Substitutions in an antibody Fv against a GIY-YIG domain-containing protein

The target was a GIY-YIG domain-containing protein from Caudoviricetes, possibly a single domain of it: MDSDSNAGVYVLRLEHGKWYVGYSADLAHRLDRHTRGGGAAGWTRTHKVLEVYAVVRGVGKDYEREATLSLMRQCGWENVRGAGWCCEYLAHPPKALRS

The starting Fv, with its heavy (H:) and light (L:) chains each numbered sequentially: VH: QVQLQQSGAELVKPGASVKLSCKASGYFTFFAINYWVKQRPGQGLEWIGEILPSPGNTNFNEKFKSKATLTVDKSSSTAYMQLSSLTSEDSAVYYCTRDFNFKYWGQGTLVTVSA VL: DIQMTQSPASLSVSVGETVTITCRASENIGNYLAWYQQKQGKSPQLLVYAAKKLADGVPSRFSGSGSGTQYSLKINSLQSEDFGSYYCQHTLTIVSTFGGGTKLEIK

The predicted pose of the binder on its target:
Amino acid sequence: MDSDSNAGVYVLRLEHGKWYVGYSADLAHRLDRHTRGGGAAGWTRTHKVLEVYAVVRGVGKDYEREATLSLMRQCGWENVRGAGWCCEYLAHPPKALRS
Amino acid sequence: QVQLQQSGAELVKPGASVKLSCKASGYFTFFAINYWVKQRPGQGLEWIGEILPSPGNTNFNEKFKSKATLTVDKSSSTAYMQLSSLTSEDSAVYYCTRDFNFKYWGQGTLVTVSA
Amino acid sequence: DIQMTQSPASLSVSVGETVTITCRASENIGNYLAWYQQKQGKSPQLLVYAAKKLADGVPSRFSGSGSGTQYSLKINSLQSEDFGSYYCQHTLTIVSTFGGGTKLEIK
Repeated sequence: MDSDSNAGVYVLRLEHGKWYVGYSADLAHRLDRHTRGGGAAGWTRTHKVLEVYAVVRGVGKDYEREATLSLMRQCGWENVRGAGWCCEYLAHPPKALRS
Repeated sequence: QVQLQQSGAELVKPGASVKLSCKASGYFTFFAINYWVKQRPGQGLEWIGEILPSPGNTNFNEKFKSKATLTVDKSSSTAYMQLSSLTSEDSAVYYCTRDFNFKYWGQGTLVTVSA
Repeated sequence: DIQMTQSPASLSVSVGETVTITCRASENIGNYLAWYQQKQGKSPQLLVYAAKKLADGVPSRFSGSGSGTQYSLKINSLQSEDFGSYYCQHTLTIVSTFGGGTKLEIK
């Protein structure tokens, strides 16, 4: 009950035209960590958080995946990380971007 | 550069229903959430609820859960709010807004419930 | 639900004065707080988001501050176009709530 009210997907706008999409069961704590720079590793350390661009509550990891792919199509896969694509270096575009 | 155009003023009788619309122009995104806000004359703002255009999930202020129904027609980029079982307490201006931090606001729709 | 307590409810001031409006949240909202200005007969407009960031086109005489449960909007050197109502809002949890508003009136 209470976890659903504070759970969801968030989208961060980062330095250098980069983006990050994440899921959290506790949005308040996760977003606080990102905006204070705490827990930054890889992508969000290299490209610091400029703002929380969107927060979508009451959705799960399937939504996180689709939001990540949608943003990759809009902004270029090289510029977006999230869901299962969290490595700072991706050698190839995700196969899921087809169609 | 999103513009929100809301439907015109409504004068309705108690007990009736009304369906308000909010048409977005400009950019449409996967995570563009539509929100609705109530403002009674001379009073503050109340958050009613939100709807995701895909997959259509809604969330409500508990106060409005049985009063308001939210839908979206993605093909016309139009969000709708239906208010049911109207009373004088429902007389207000209703705003649609879009995106996190309520960045874009419609012009408001005045609903007057009068016998 | 997170309750937002905004003060003062109204304020009578002159052009050129500096004004501070406060919002207190019933629990930590992690700087996910926005401020809106609403002029008479108009829709609200975003002034500040993320507690401290000015929205595009907002004059630098406006500033937001605070953290945790305590937040403020400051208007330096008030202009005649600044009169109207101001609202805070938290934007973090599903049920987003507004403060009660502050009506800023010309003396």

All structures and binding effects described here were computed, and confirming them would take experiments.

Trial 1. With H:F31R, the antibody was predicted to bind the target far more loosely than the starting design. H:Phe31, in CDR-H1, had packed against target Val11, Tyr53, Ala54 and Leu71, whereas the arginine variant had no reliable pose. This largely nonpolar patch probably offered nothing to repay the cost of stripping water from a charged side chain.

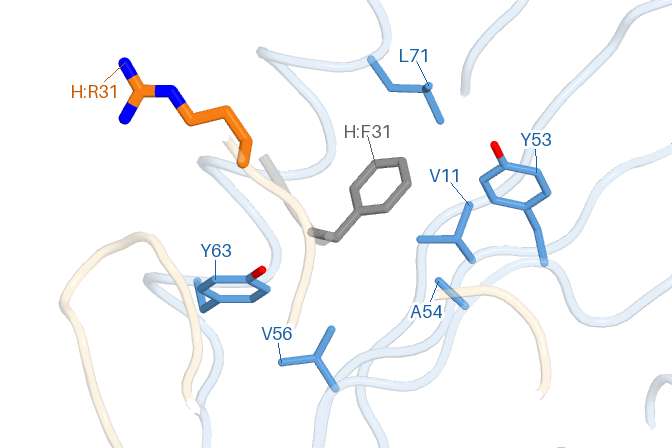
H:F31R laid onto the earlier design's pose near target Val11, Tyr53, Ala54 and Leu71, with the old side chain gray, the new one orange and target residues blue. Here and below, any dashes link polar atoms that lie close in one sampled model; a bond that most other predictions lack is treated as absent in the text.

Trial 2. The H:F28K substitution severely compromised predicted affinity for the target. H:Phe28, also in CDR-H1, had only grazed target Gln74, yet with lysine the model could not place the antibody with confidence. So faint a contact did not explain the loss, though the ring may have helped shape the loop. The starting design remained the best so far.

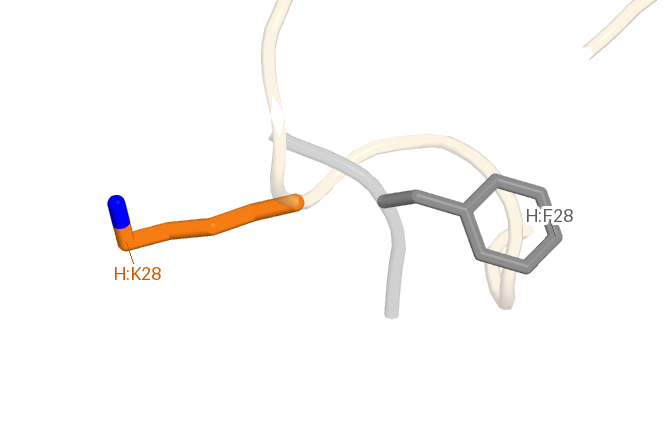
H:F28K laid onto the earlier design's pose, with no target residue close enough to be drawn.

Trial 3. Carrying H:T29N, the modelled complex appeared more stable than that of the starting design. H:Thr29 in CDR-H1 had brushed target Gln74, and asparagine brushed both Gln74 and Tyr53. Nearby, H:Phe31 traded its packing on target Tyr53 for packing on Ala67. These small changes gave no clear reason for the gain, although asparagine's different backbone preferences may have suited the loop. The substitution was carried forward.

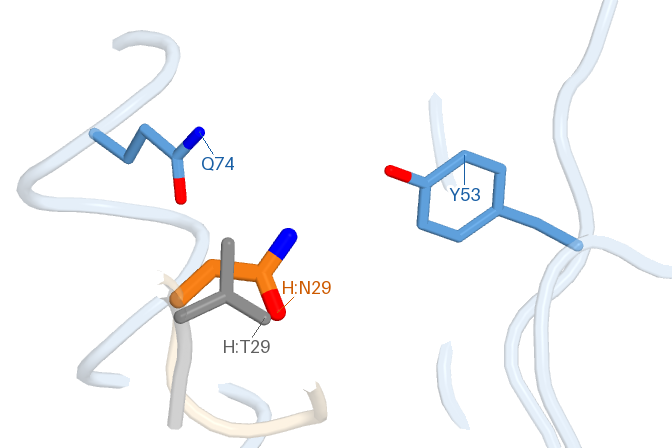
H:T29N with target Tyr53 and Gln74.

Trial 4. The main point about H:L52R was that it greatly weakened the predicted interaction with the target. H:Leu52, in CDR-H2, had rested against target Val56 and Tyr63, and no dependable pose emerged with arginine. A compact hydrocarbon side chain plausibly fitted these two residues better than a long, charged one. Leucine stayed.

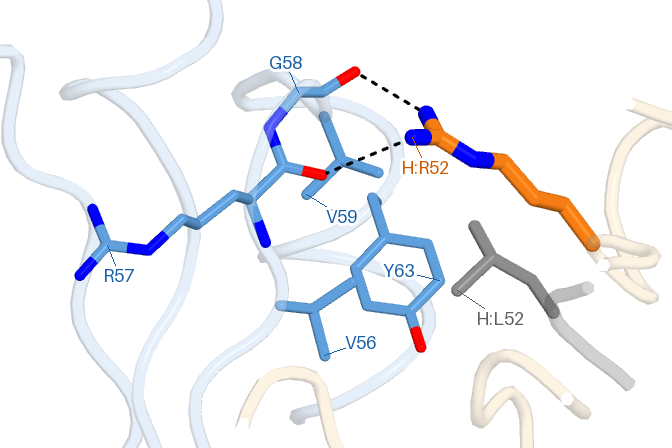
H:L52R with target Val56, Arg57, Gly58, Val59 and Tyr63.

Trial 5. The H:I33L variant was expected to bind far less tightly than the best design so far. H:Ile33 in CDR-H1 had packed on target Val56, but the leucine variant could not be positioned convincingly. The two side chains are isomers of similar hydrophobicity, so shape was the likely issue. Isoleucine branches closer to the backbone, which affects both its packing and the local conformation, and it was retained.

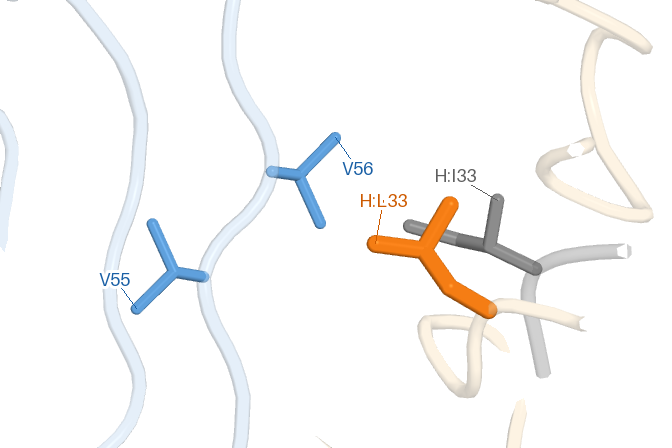
H:I33L with target Val55 and Val56.

Trial 6. With H:P55R, the antibody was predicted to bind more tightly than the best design so far. In that design, H:Pro55 of CDR-H2 had no consistent contact with the target. Arginine formed salt bridges with target Asp62 and Glu66 and packed against Tyr63. These acids lie about one helical turn apart, so a single long, positive side chain could reach both, a likely source of the gain.

Elsewhere, H:Phe31 returned from target Ala67 to Tyr53, and target Thr35 gained a hydrogen bond from the L:Gly30 backbone and packing from L:Asn31. H:P55R was carried forward alongside H:T29N.

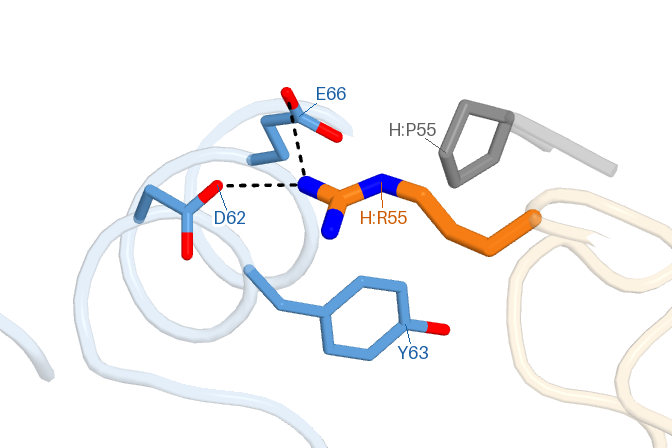
H:P55R with target Asp62, Tyr63 and Glu66.

Trial 7. The H:F31L substitution reduced predicted affinity for the target. The antibody adopted a different pose, in which position 31 left target Val11, Tyr53, Ala54 and Leu71. Leucine instead packed on target Tyr63, Glu66, Ala67 and Ser70, with a backbone hydrogen bond to Tyr63, the contacts that H:Phe30 had made in the starting design. Taken with the arginine result, this suggested that the original patch needed a broad ring as well as nonpolar character. Phenylalanine was kept.

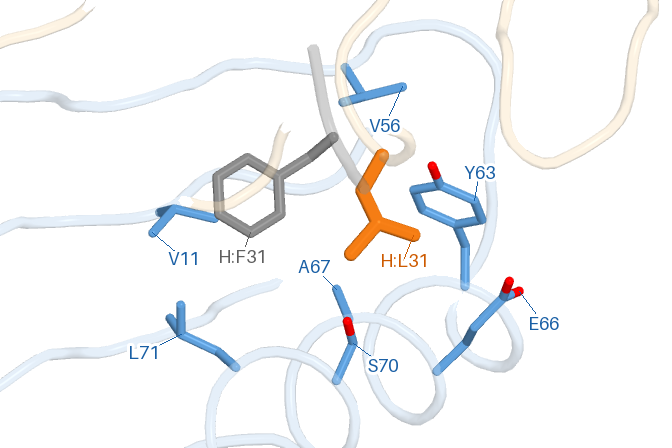
H:F31L with target Val11, Val56, Tyr63, Glu66, Ala67, Ser70 and Leu71.

Trial 8. Carrying L:I94S, the modelled complex appeared about as stable as the best design so far. L:Ile94, in CDR-L3, had packed against target Arg57, while the smaller serine only skimmed Arg57 and Ser5. A hydrogen bond also appeared between H:Ser54 and target Tyr63. Either the isoleucine's packing mattered little or the new bond offset its loss. The substitution was not adopted.

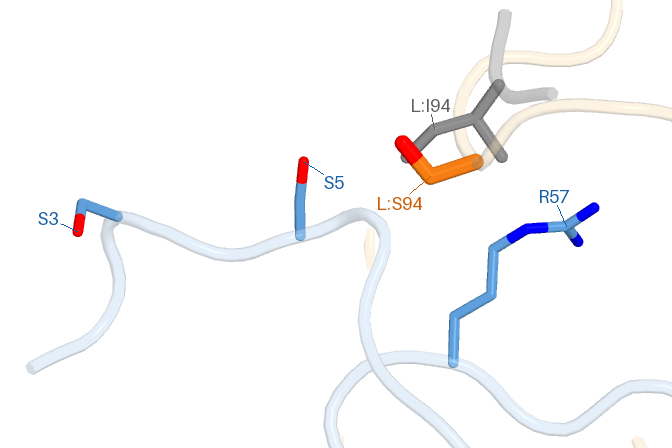
L:I94S with target Ser3, Ser5 and Arg57.

Trial 9. What stood out about H:R55N was that it sharply weakened the predicted interaction. H:Arg55 had bridged target Asp62 and Glu66 and lain against Tyr63, and the asparagine variant found no convincing pose. A short, neutral amide could not replace those salt bridges. That was probably only part of the reason, since designs with proline here had held a pose without them. Arginine remained in place.

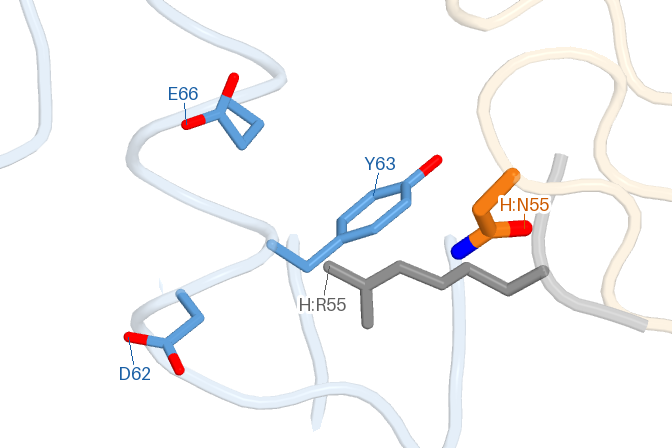
H:R55N with target Asp62, Tyr63 and Glu66.

Trial 10. The L:L92M variant was expected to bind much less tightly than the best design so far. L:Leu92 in CDR-L3 had packed on target Ala28 and Leu31 while its backbone hydrogen-bonded to target Arg57. Methionine kept only the backbone bond, and the pose shifted. L:Gly30 and L:Asn31 lost their contacts with target Thr35, and L:Tyr32 lost its hydrogen bond to the backbone of target Leu31. A new bond from H:Ser54 to target Tyr63 evidently did not compensate. Branched leucine, which was kept, seemed to seat the light chain against this helix better than flexible methionine.

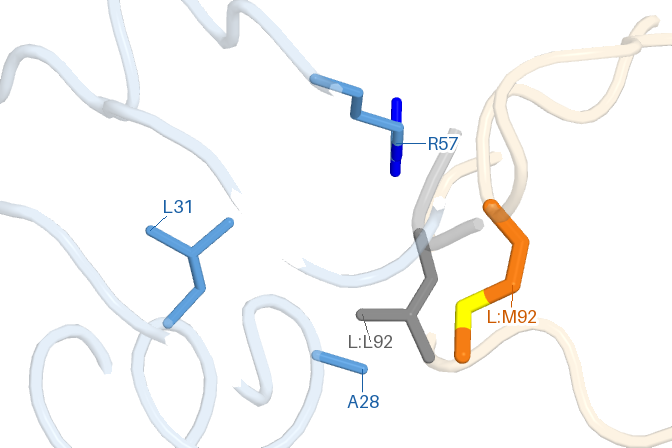
L:L92M with target Ala28, Leu31 and Arg57.

Trial 11. With L:I94P, the antibody was predicted to bind far more loosely than the best design so far. Isoleucine had leaned on target Arg57, whereas proline left the binding pose unresolved. Since serine had been tolerated, lost side-chain packing was an unlikely explanation. Proline restricts the backbone and lacks an amide hydrogen, so it may have distorted CDR-L3. It was discarded.

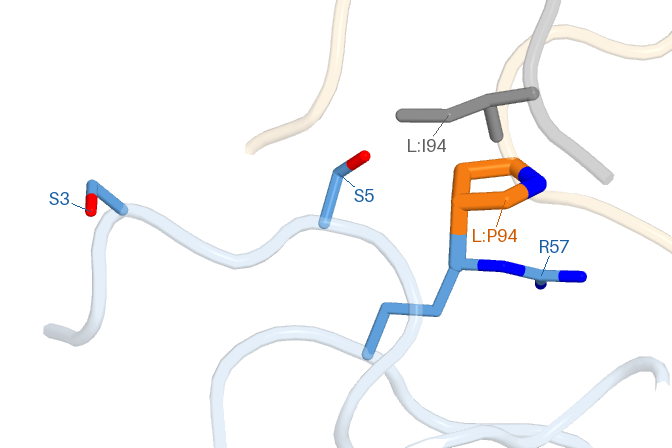
L:I94P with target Ser3, Ser5 and Arg57.

Trial 12. The L:S96Y substitution raised predicted affinity for the target. L:Ser96 in CDR-L3 had made no lasting contact, but tyrosine reached target Arg57 and formed a hydrogen bond with it. The larger side chain may have helped by filling space beside the arginine, by supplying that bond, or both. It joined H:T29N and H:P55R in the best design so far.

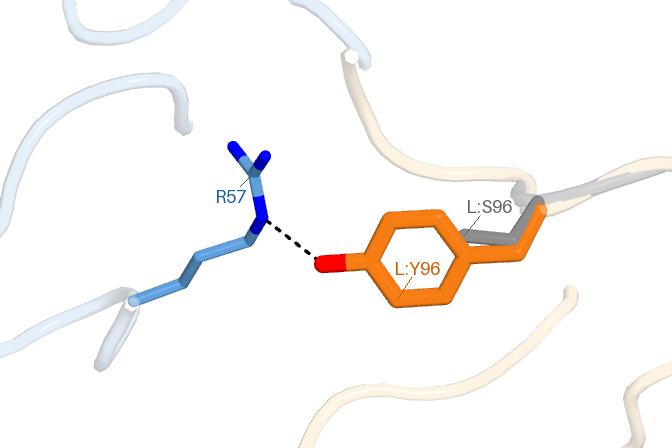
L:S96Y with target Arg57.

Trial 13. Carrying H:F28L, the modelled complex appeared much less stable than the best design so far. H:Phe28 had no persistent target contact in that design. Leucine packed on target Gln74, but the pose moved and H:Asn57 lost its hydrogen bond to the backbone of target Gly58. With both lysine and leucine faring poorly, the ring seemed to have an indirect role, perhaps bracing CDR-H1, and it was retained.

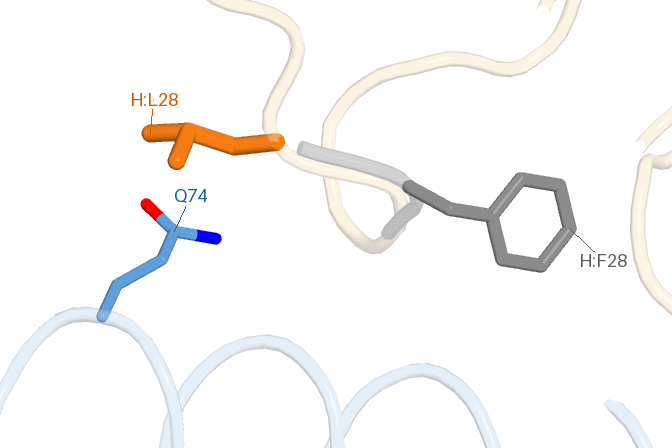
H:F28L beside target Gln74, with the old binder laid onto the new pose.

Trial 14. The point to note about L:Y96L was that it left the predicted strength of the interaction about the same. Leucine lost tyrosine's hydrogen bond to target Arg57 and made only glancing contact there. Meanwhile, the L:Thr91 backbone gained a hydrogen bond to Arg57, H:Phe100 gained packing on target Tyr53, and L:Asn31 lost its packing on target Thr35. Tyrosine's bond was thus dispensable, suggesting that bulk mattered here or that the other contacts made up for it. With no gain, tyrosine stayed.

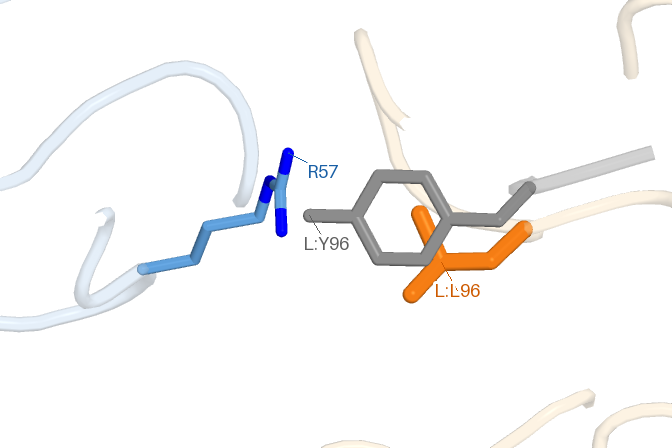
L:Y96L with target Arg57.

Trial 15. The L:I94N variant was expected to bind about as well as the best design so far. Asparagine packed against target Arg57 as isoleucine had, and H:Phe100 gained packing on target Tyr53. As with serine, the result suggested that this position did not need a hydrophobic side chain. The substitution was not carried forward.

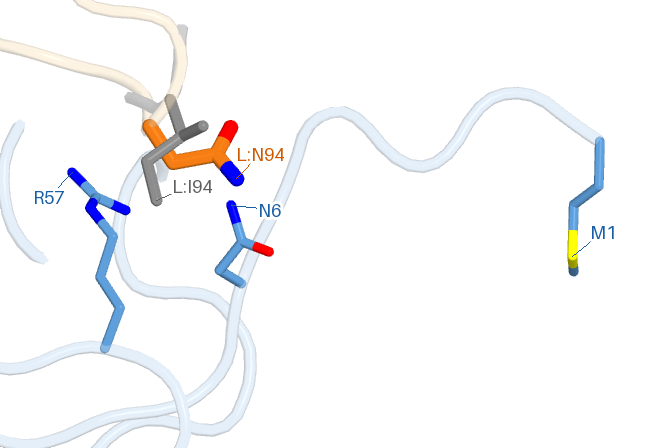
L:I94N with target Met1, Asn6 and Arg57.

The best design overall came from trial 12 and carried H:T29N + H:P55R + L:S96Y. It was predicted to bind far better than the starting design, with moderate confidence in the modelled interface.

Its sequence was: VH: QVQLQQSGAELVKPGASVKLSCKASGYFNFFAINYWVKQRPGQGLEWIGEILPSRGNTNFNEKFKSKATLTVDKSSSTAYMQLSSLTSEDSAVYYCTRDFNFKYWGQGTLVTVSA VL: DIQMTQSPASLSVSVGETVTITCRASENIGNYLAWYQQKQGKSPQLLVYAAKKLADGVPSRFSGSGSGTQYSLKINSLQSEDFGSYYCQHTLTIVYTFGGGTKLEIK

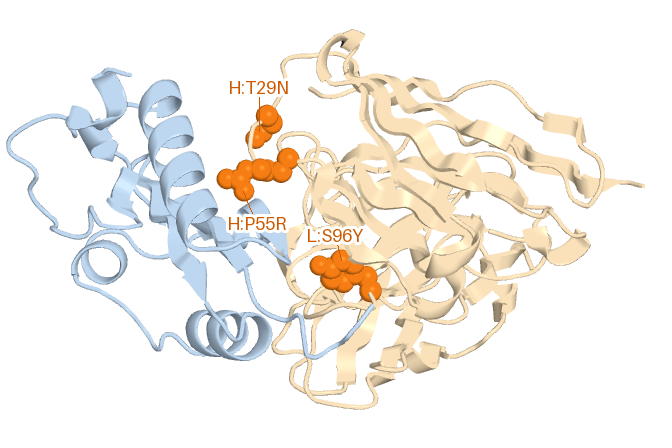
The whole final complex, with the target pale blue, the binder pale orange and the side chains that differ from the start as orange spheres.

For this target, the predictions favored a closely fitted nonpolar core on the heavy chain: H:Phe31 on target Val11, Tyr53, Ala54 and Leu71, H:Ile33 on target Val56, and H:Leu52 on target Val56 and Tyr63. H:Phe30 and H:Phe100 added aromatic packing, though neither was varied. Beside this core, the predictions favored a long, positive side chain, H:Arg55, reaching target Asp62 and Glu66. In CDR-H1 they also preferred phenylalanine at 28 and asparagine at 29, despite little direct contact.

On the light chain, they favored L:Leu92 against the helix bearing target Ala28, and a large side chain, tyrosine or leucine, at position 96 beside target Arg57. Position 94 accepted isoleucine, serine or asparagine. They disfavored charge in the nonpolar core, proline at light-chain position 94, and even conservative swaps at H:Phe28, H:Phe31, H:Ile33 and L:Leu92, where shape seemed to count as much as hydrophobicity.